The target is a BppU N-terminal domain-containing protein, with the sequence: MALKANITIDQGTTYSTSIDVTDDNGDPVDLTGYTGAAQLRKHYTSTNAHAFAVSIANAAGVVTLSMTANTTGNIVAGRYVYDCELTDPQGTVSRLIEGIVTVTPQVTR

The starting binder is a nanobody, with the sequence: QLQLVESGGGLVQAGGSMRLSCAASRNTIDYSMGWHRQAPGKQRELVAKIGKHLNLYADSVKGRFTISRDNTKNTVYLQMNSLKVEDTAVYYCAAQEQDSYDDYWGQGTQVTVSS

Predicted structure:
């Protein structure tokens, strides 16, 4: 079951967030061999997407989503839907996190 | 319907620690619980979110802040260590239903970090 999280990205700024993945005992899950992908889109069916960079600290069980200031600066301000999917070493895809991204408008350009 | 009440805010010196509490009016097992903050002149930003197997942190607080919950007390905590002046903000507890994008918000608690 994916974590629902609504986030805000200030247009033209660097964004980064980290997700700790734990087991039922609260211990980090080893994510060795996992890959991740995360995007935001205006609507689920939109062809235009902006990708998060996804990095995984394997043994620490940490997934980091980030965007550079250049990328966030190219996103039209407004509300978007997003998710992050992980693919395990067997090819099984699961959704890690999903929600709404609000991109706030910038003045300095 | 769901009511959230924050407590634990106040004035603290830089480098200090503080724990915020968010008491919910009912069981929150079907909600994603989290903390947001809003500094003067800035947009509200997500600080931390807690799920069953997933804890999310903004990069600016990772390693310094810890989110936790006590389901027997319907309470979510934010332990804030190594506080910095830039952590000064109103901190809001938020709950999001598992099957919707609707949010429930508390009234906020002020955290002021002085140098």
């Amino acid at each position: 079951m994916a974590l629902k999280a609504n986030i805000t990205i200030d247009q033209g700024t660097t964004y980064s967030t980290s997700i700790d993945v734990t087991d039922d005992n609260g211990d980090p899950v080893d994510l060795t061999g996992y890959t991740g992908a995360a995007q935001l889109r205006k609507h689920y069916t939109s062809t235009n997407a902006h990708a998060f960079a996804v990095s995984i600290a394997n043994a620490a069980g940490v997934v980091t989503l980030s965007m550079t200031a250049n990328t966030t600066g190219n996103i039209v301000a407004g509300r978007y839907v997003y998710d992050c999917e992980l693919t395990d070493p067997q090819g099984t895809v699961s959704r890690l996190i999903e929600g709404i991204v609000t991109v706030t408008p910038q003045v300095t350009r | 319907q769901l009511q959230l009440v924050e407590s634990g805010g106040g004035l603290v010196q830089a480098g200090g620690s503080m724990r915020l509490s968010c008491a919910a009016s009912r069981n929150t097992i079907d909600y994603s619980m989290g903390w947001h903050r809003q500094a003067p002149g800035k947009q509200r930003e997500l600080v931390a979110k807690i799920g069953k197997h997933l804890n999310l942190y903004a990069d600016s607080v990772k390693g310094r802040f810890t989110i936790s919950r006590d389901n027997t007390k319907n309470t979510v905590y934010l332990q804030m260590n190594s506080l910095k002046v830039e952590d000064t903000a109103v901190y809001y507890c938020a709950a999001q239903e598992q099957d919707s994008y609707d949010d429930y918000w508390g009234q906020g608690t002020q955290v002021t970090v002085s140098s």

Residues are numbered sequentially along each chain, without an antibody numbering scheme. All structures and binding outcomes here are computed predictions, with no laboratory measurement behind them.

The site combines the target's N-terminal loop, Met1 to Asn6, with a strand running from Tyr15 to Asp23. The nanobody's CDR2 lies along that strand, paired backbone to backbone, while its Leu54 rests against target Leu3, Ile19, Val21 and Leu96. CDR3 meets the N-terminal loop and target Ile100, and framework residues reach target Ile7, Thr8 and Thr104. Each step is compared with the baseline, the best design up to that point.

## Step 1: Positions 32, 51 and 101

Editing the nanobody's Ser32 to Lys, Gly51 to Gln and Tyr101 to Leu is predicted to diminish binding sharply. In the baseline, Ser32 and Gly51 graze target Leu3, while Tyr101 lies against target Ile100 and hydrogen-bonds to target Tyr44. The variant cannot be placed reliably on the target. Crowding near the loop and loss of the aromatic ring are both plausible causes, and none of the edits is kept.

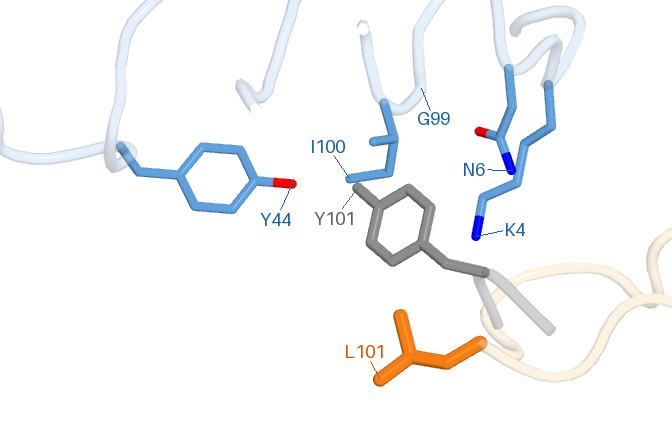
Tyr101 to Leu, overlaid on the baseline pose near target Lys4, Asn6, Tyr44 and Ile100, with the old side chain gray, the new one orange and target residues blue. In every panel, a dashed line is a polar contact in that particular model; the text follows the consensus of the predictions, so the two can differ.

## Step 2: Position 57

Tyr57 to Arg has a neutral predicted effect. Both residues hydrogen-bond through their backbone to target Thr17 and Ser18. Arginine adds a salt bridge to target Asp20, but binder Lys62 and Tyr101 lose contacts elsewhere, which may offset the gain. The baseline keeps tyrosine.

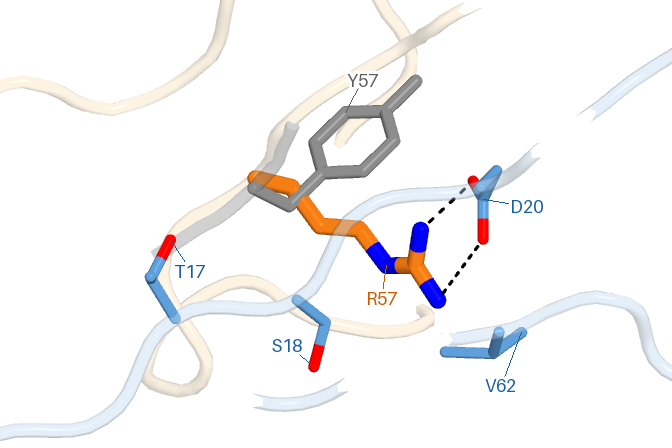
Tyr57 to Arg beside target Thr17, Ser18 and Asp20.

## Step 3: Positions 53 and 55

With His53 to Arg and Asn55 to Lys, predicted binding is about the same, and the baseline stands. Arginine replaces histidine's hydrogen bond to target Asp24 with a salt bridge. The two positions remain paired with target Thr22 and Asp20, respectively, through backbone atoms, which may explain why they accept these side chains.

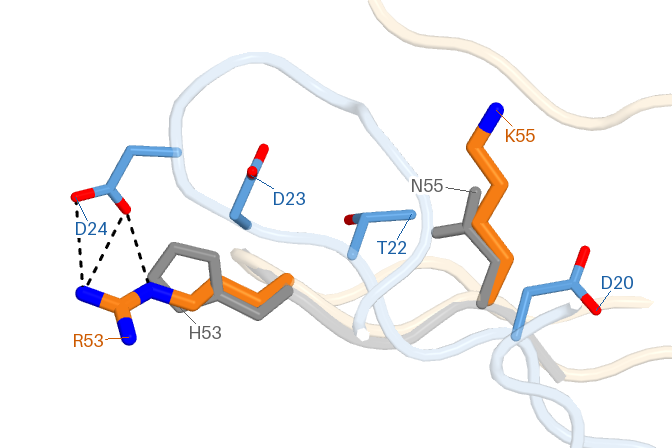
His53 to Arg and Asn55 to Lys along target Asp20, Thr22, Asp23 and Asp24.

## Step 4: Positions 96 and 103

Gln96 to Ser and Asp103 to His together make little predicted difference and are not retained. Binder Gln96 leans on target Lys4, and Asp103 hydrogen-bonds to target Asn6, whereas neither replacement holds a lasting contact. These two CDR3 interactions therefore appear dispensable in this setting.

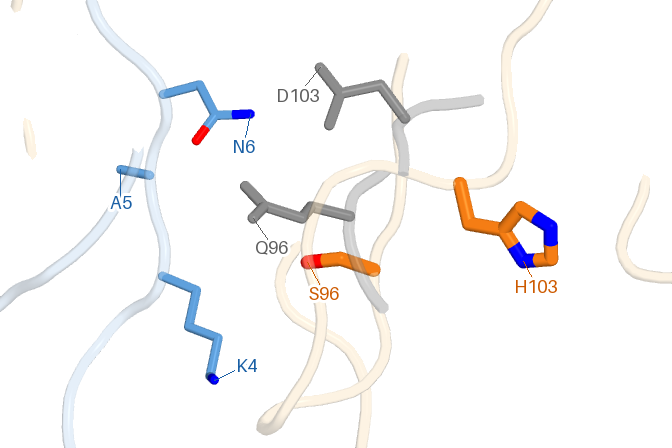
Gln96 to Ser and Asp103 to His near target Lys4, Ala5 and Asn6.

## Step 5: Position 57

For Tyr57 to Asn, the predicted effect is negative, so tyrosine stays. The backbone bonds to target Thr17 and Ser18 survive, and the contacts do not explain the decline. One possibility is that short, polar asparagine supports an extended strand less well than tyrosine or arginine.

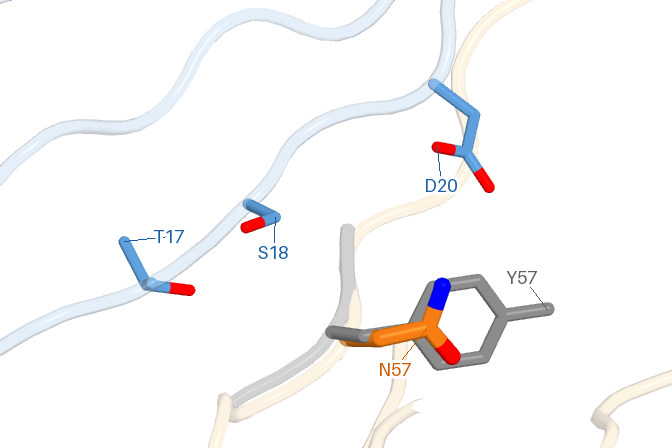
Tyr57 to Asn beside target Thr17, Ser18 and Asp20.

## Step 6: Position 53

His53 to Leu is predicted to diminish binding greatly and is dropped. Histidine sits against target Asp23 and Asp24, and its side chain hydrogen-bonds to Asp24 and the Thr22 backbone. With leucine, no dependable bound arrangement emerges. This acidic patch probably needs a hydrogen-bond donor, which histidine and arginine supply and a hydrocarbon side chain cannot.

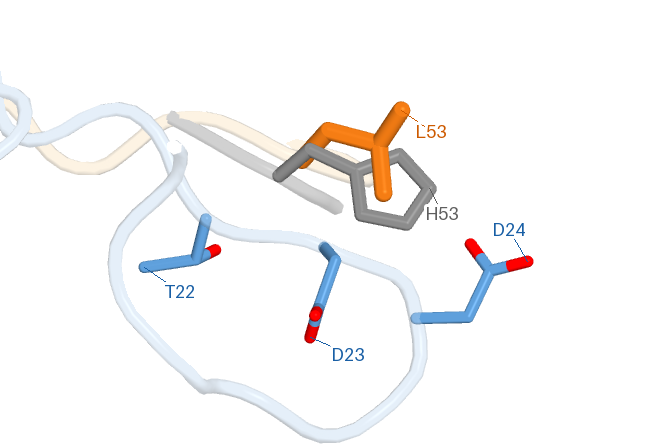
His53 to Leu at target Thr22, Asp23 and Asp24.

## Step 7: Positions 50, 58 and 98

Ile50 to Leu, Ala58 to Lys and Gln98 to Leu leave predicted binding essentially level. Positions 50 and 58 only brush the target before and after. Leu98 preserves both the packing against target Met1 and the backbone bond to target Lys4, suggesting that glutamine's amide is not essential. Binder Gln96 and Tyr101 lose contacts without evident net cost, and the baseline is unchanged.

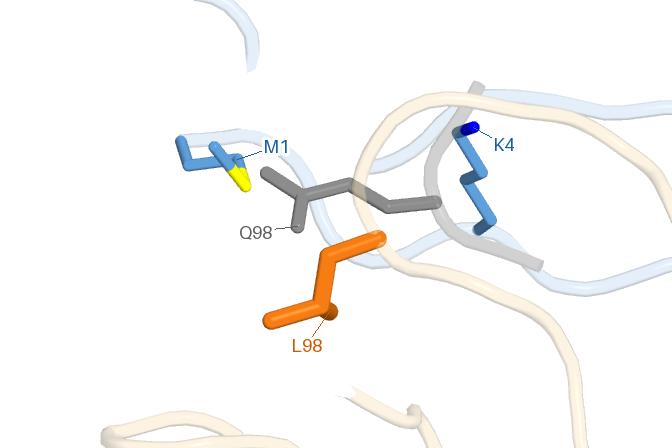
Gln98 to Leu next to target Met1 and Lys4.

## Step 8: Positions 53, 54 and 56

Combining His53 to Arg, Leu54 to Tyr and Leu56 to Ile has a strongly negative predicted effect. In the baseline, both leucines touch target Ile19, part of the hydrophobic patch around binder Leu54. The variant has no trustworthy pose and is set aside. Since Arg53 is tolerated in step 3, a poor fit at position 54 or 56 is the likelier cause.

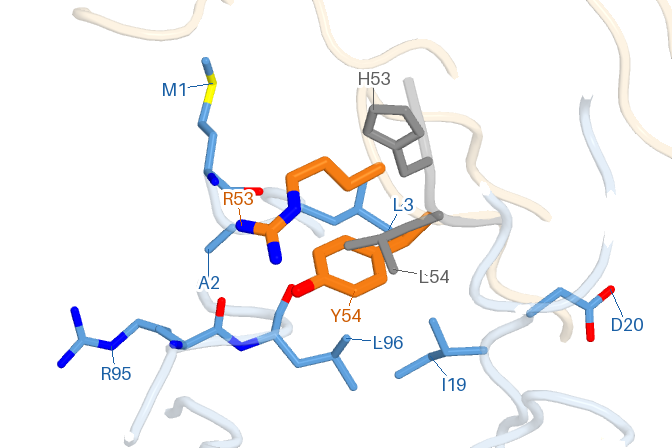
Leu54 to Tyr and His53 to Arg, overlaid on the baseline pose near target Leu3, Ile19, Asp20 and Leu96.

## Step 9: Position 32

Ser32 to Arg is predicted to diminish binding severely, and serine remains. The small serine lightly touches target Leu3 and Lys4, while the arginine variant finds no convincing placement. A long cationic side chain may crowd this loop or be repelled by its lysine. The same could apply to Lys32 in step 1.

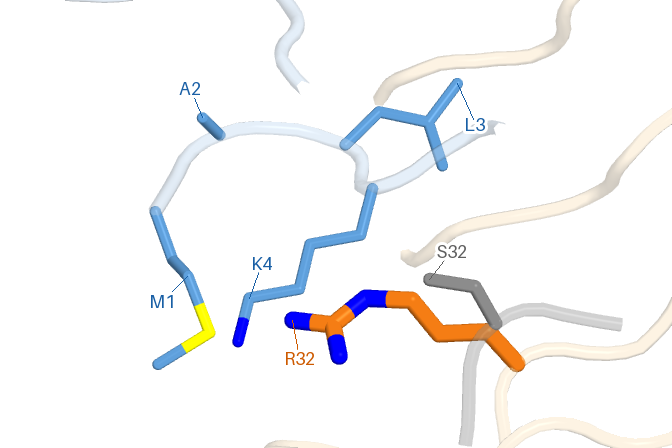
Ser32 to Arg facing target Met1 through Lys4.

## Step 10: Positions 57 and 58

Tyr57 to Ile with Ala58 to His is predicted to boost binding, and both edits enter the baseline. Ile57 keeps the backbone bonds to the target strand, while His58 extends alanine's light contact to target Tyr15. Neighboring binder Asp59 gains hydrogen bonds to target Ser16 and Ser18 and packing against Thr17. This end of the pairing may be better seated, though neither edit can be credited alone.

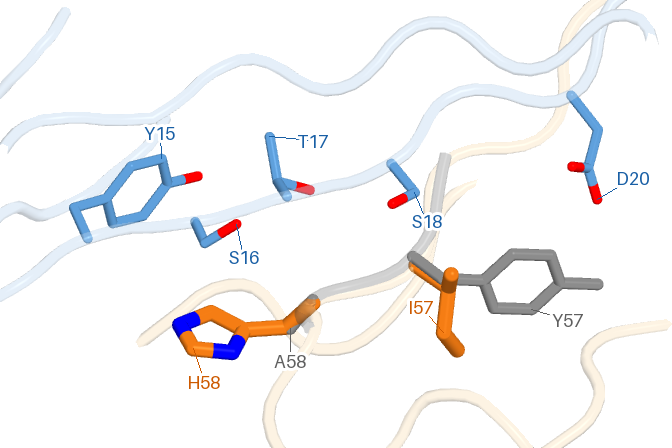
Tyr57 to Ile and Ala58 to His along target Tyr15 through Ser18.

## Step 11: Position 96

The predicted effect of Gln96 to Asn is positive, and the edit is carried forward. The amide side chain, one methylene shorter, still rests on target Lys4, and binder Lys49 picks up contact with target Leu3. Because serine brings no gain in step 4, albeit alongside another edit, asparagine may offer a useful length: compact, yet able to reach the loop.

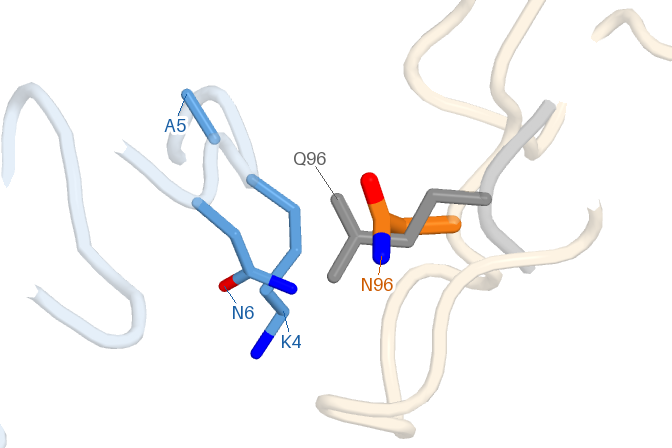
Gln96 to Asn near target Lys4, Ala5 and Asn6.

## Step 12: Positions 31, 51 and 57

Together, Tyr31 to Asp, Gly51 to Tyr and Ile57 to Tyr are predicted to boost binding, and all three join the baseline. Where glycine scarcely reaches target Leu3, Tyr51 spreads across target Met1, Ala2 and Leu3. Position 31 has no persistent contact in either form, and position 57 keeps its backbone bonds. Binder Lys62 gains a salt bridge to target Asp20, while His53 and Asp59 give up some contacts. Covering the N-terminal loop is a plausible source of the gain, but that edit is not isolated.

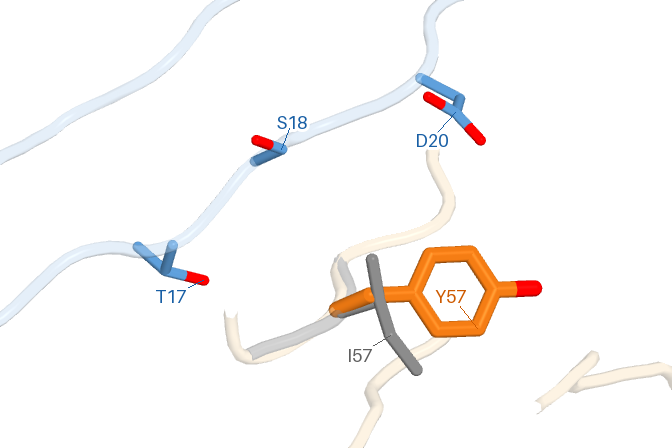
Ile57 to Tyr beside target Thr17, Ser18 and Asp20.

## Step 13: Positions 53 and 56

For His53 to Arg with Leu56 to Ile, the predicted effect is strongly negative, and the baseline holds. Arg53 forms a salt bridge to target Asp24. Ile56 touches target Ala5, Thr17 and Ile97 in addition to leucine's partners, Leu3 and Ile19, but binder Leu54 loses target Ile19 and binder Lys49 shifts from target Leu3 to Ala5. Isoleucine branches closer to the backbone and may disturb the surrounding packing even as it reaches more residues.

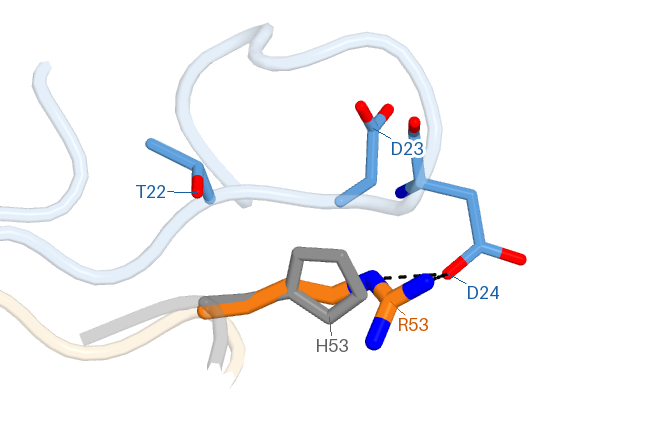
His53 to Arg at target Thr22, Asp23 and Asp24.

## Step 14: Positions 51 and 54

Tyr51 to Gly and Leu54 to Tyr are predicted to diminish binding, so neither is adopted. Glycine gives up the ring's cover of target Met1 to Leu3. Tyr54 retains leucine's hydrophobic partners and adds target Ala2, but binder His53 loses packing against target Thr22 and Asp23. The cost could come from the uncovered loop, the extra bulk at position 54, or both.

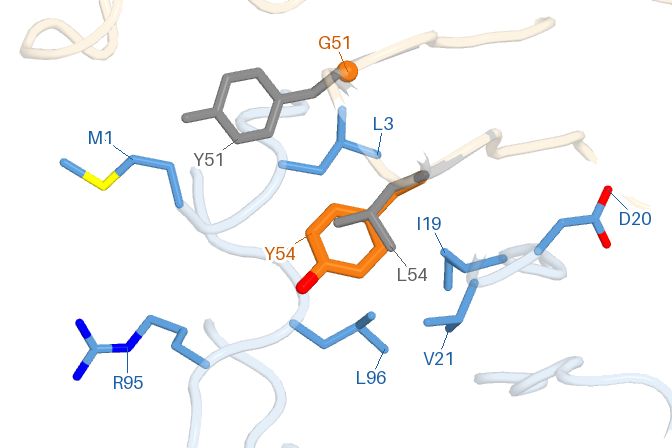
Leu54 to Tyr and Tyr51 to Gly among target Met1, Leu3, Ile19, Val21 and Leu96.

## Step 15: Positions 51, 53 and 100

Tyr51 to Leu, His53 to Arg and Ser100 to Asp have a large negative predicted effect and are discarded. Leu51 keeps target Met1 and Leu3 but loses Ala2, and Arg53 again pairs with target Asp24. Asp100 lacks serine's faint contact with target Lys4, while binder Tyr101 loses its packing against target Glu98 and Gly99. The new carboxylate may unsettle CDR3 near that glutamate, although the other edits could contribute.

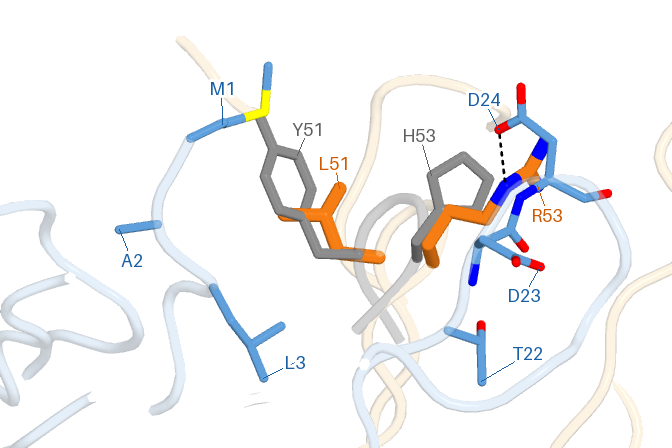
His53 to Arg and Tyr51 to Leu with target Met1 to Leu3 and Thr22 to Asp24.

## Step 16: Position 53

On its own, His53 to Arg has no appreciable predicted effect, and histidine stays. Arginine preserves the backbone pairing with target Thr22, bonds to the backbone of target Asp23 and Asp24, and forms the salt bridge to Asp24. Its neutrality points to Ile56 as the likely liability in step 13, and to Leu51 or Asp100 in step 15, whether alone or in combination with arginine.

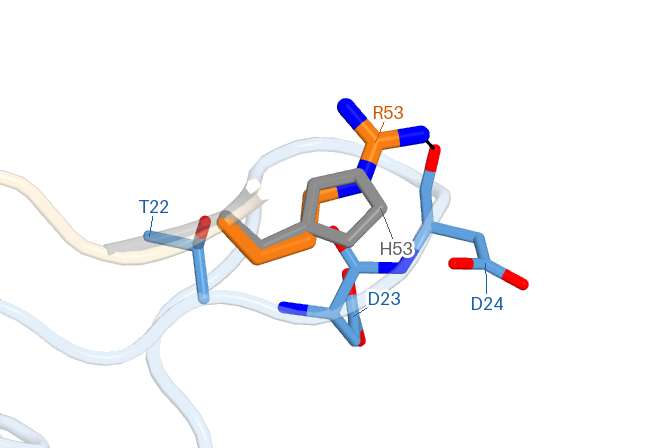
His53 to Arg against target Thr22, Asp23 and Asp24.

## Step 17: Position 51

Tyr51 to Arg leaves predicted binding much as it is, and the baseline keeps tyrosine. Arginine loses target Ala2 but still lies against Met1 and Leu3, presumably using its aliphatic stem, so an aromatic ring seems unnecessary. Leucine reaches the same two residues in step 15, which shifts suspicion there toward Asp100 without proving it.

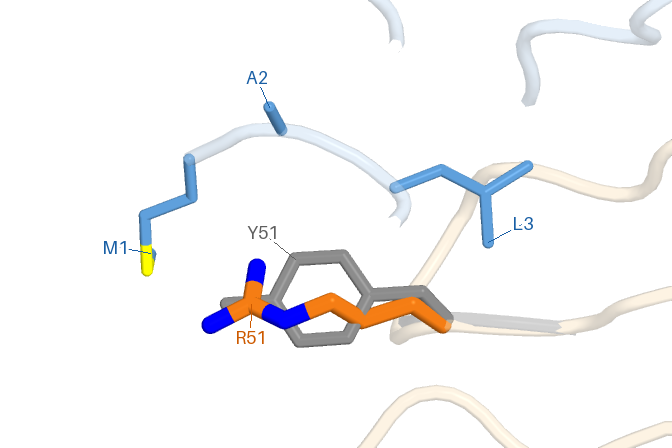
Tyr51 to Arg over target Met1, Ala2 and Leu3.

## The resulting design

The best design overall comes from step 12 and is predicted to bind far better than the start. It differs by Tyr31 to Asp, Gly51 to Tyr, Ala58 to His and Gln96 to Asn.

Its sequence is: QLQLVESGGGLVQAGGSMRLSCAASRNTIDDSMGWHRQAPGKQRELVAKIYKHLNLYHDSVKGRFTISRDNTKNTVYLQMNSLKVEDTAVYYCAANEQDSYDDYWGQGTQVTVSS

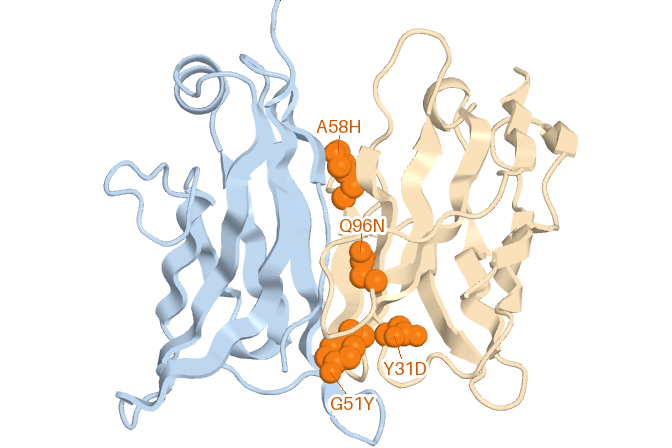
The whole final complex, with the target pale blue, the binder pale orange and side chains that differ from the start as orange spheres.

The predictions favor a binder whose backbone, from position 53 to 59, pairs with the target strand from Thr22 back to Ser16. Along this stretch they favor a hydrogen-bond donor, histidine or arginine, at 53 facing target Asp24, and leucines at 54 and 56 on the hydrophobic patch around target Leu3 and Ile19. Position 57 accepts tyrosine, arginine or isoleucine, the last seen only alongside His58. At the target's N-terminal loop, the preferred designs have a large side chain such as tyrosine or arginine at 51, a small serine at 32 and asparagine at 96, with Tyr101 retained against target Ile100.

The predictions argue against arginine at 32, leucine at 53, asparagine at 57 and probably isoleucine at 56. Tyrosine at 54 and aspartate at 100 are suspect only from combined edits. An added salt bridge or a wider set of contacts does not by itself improve predicted binding, so the existing backbone pairing and hydrophobic fit are the first things to preserve.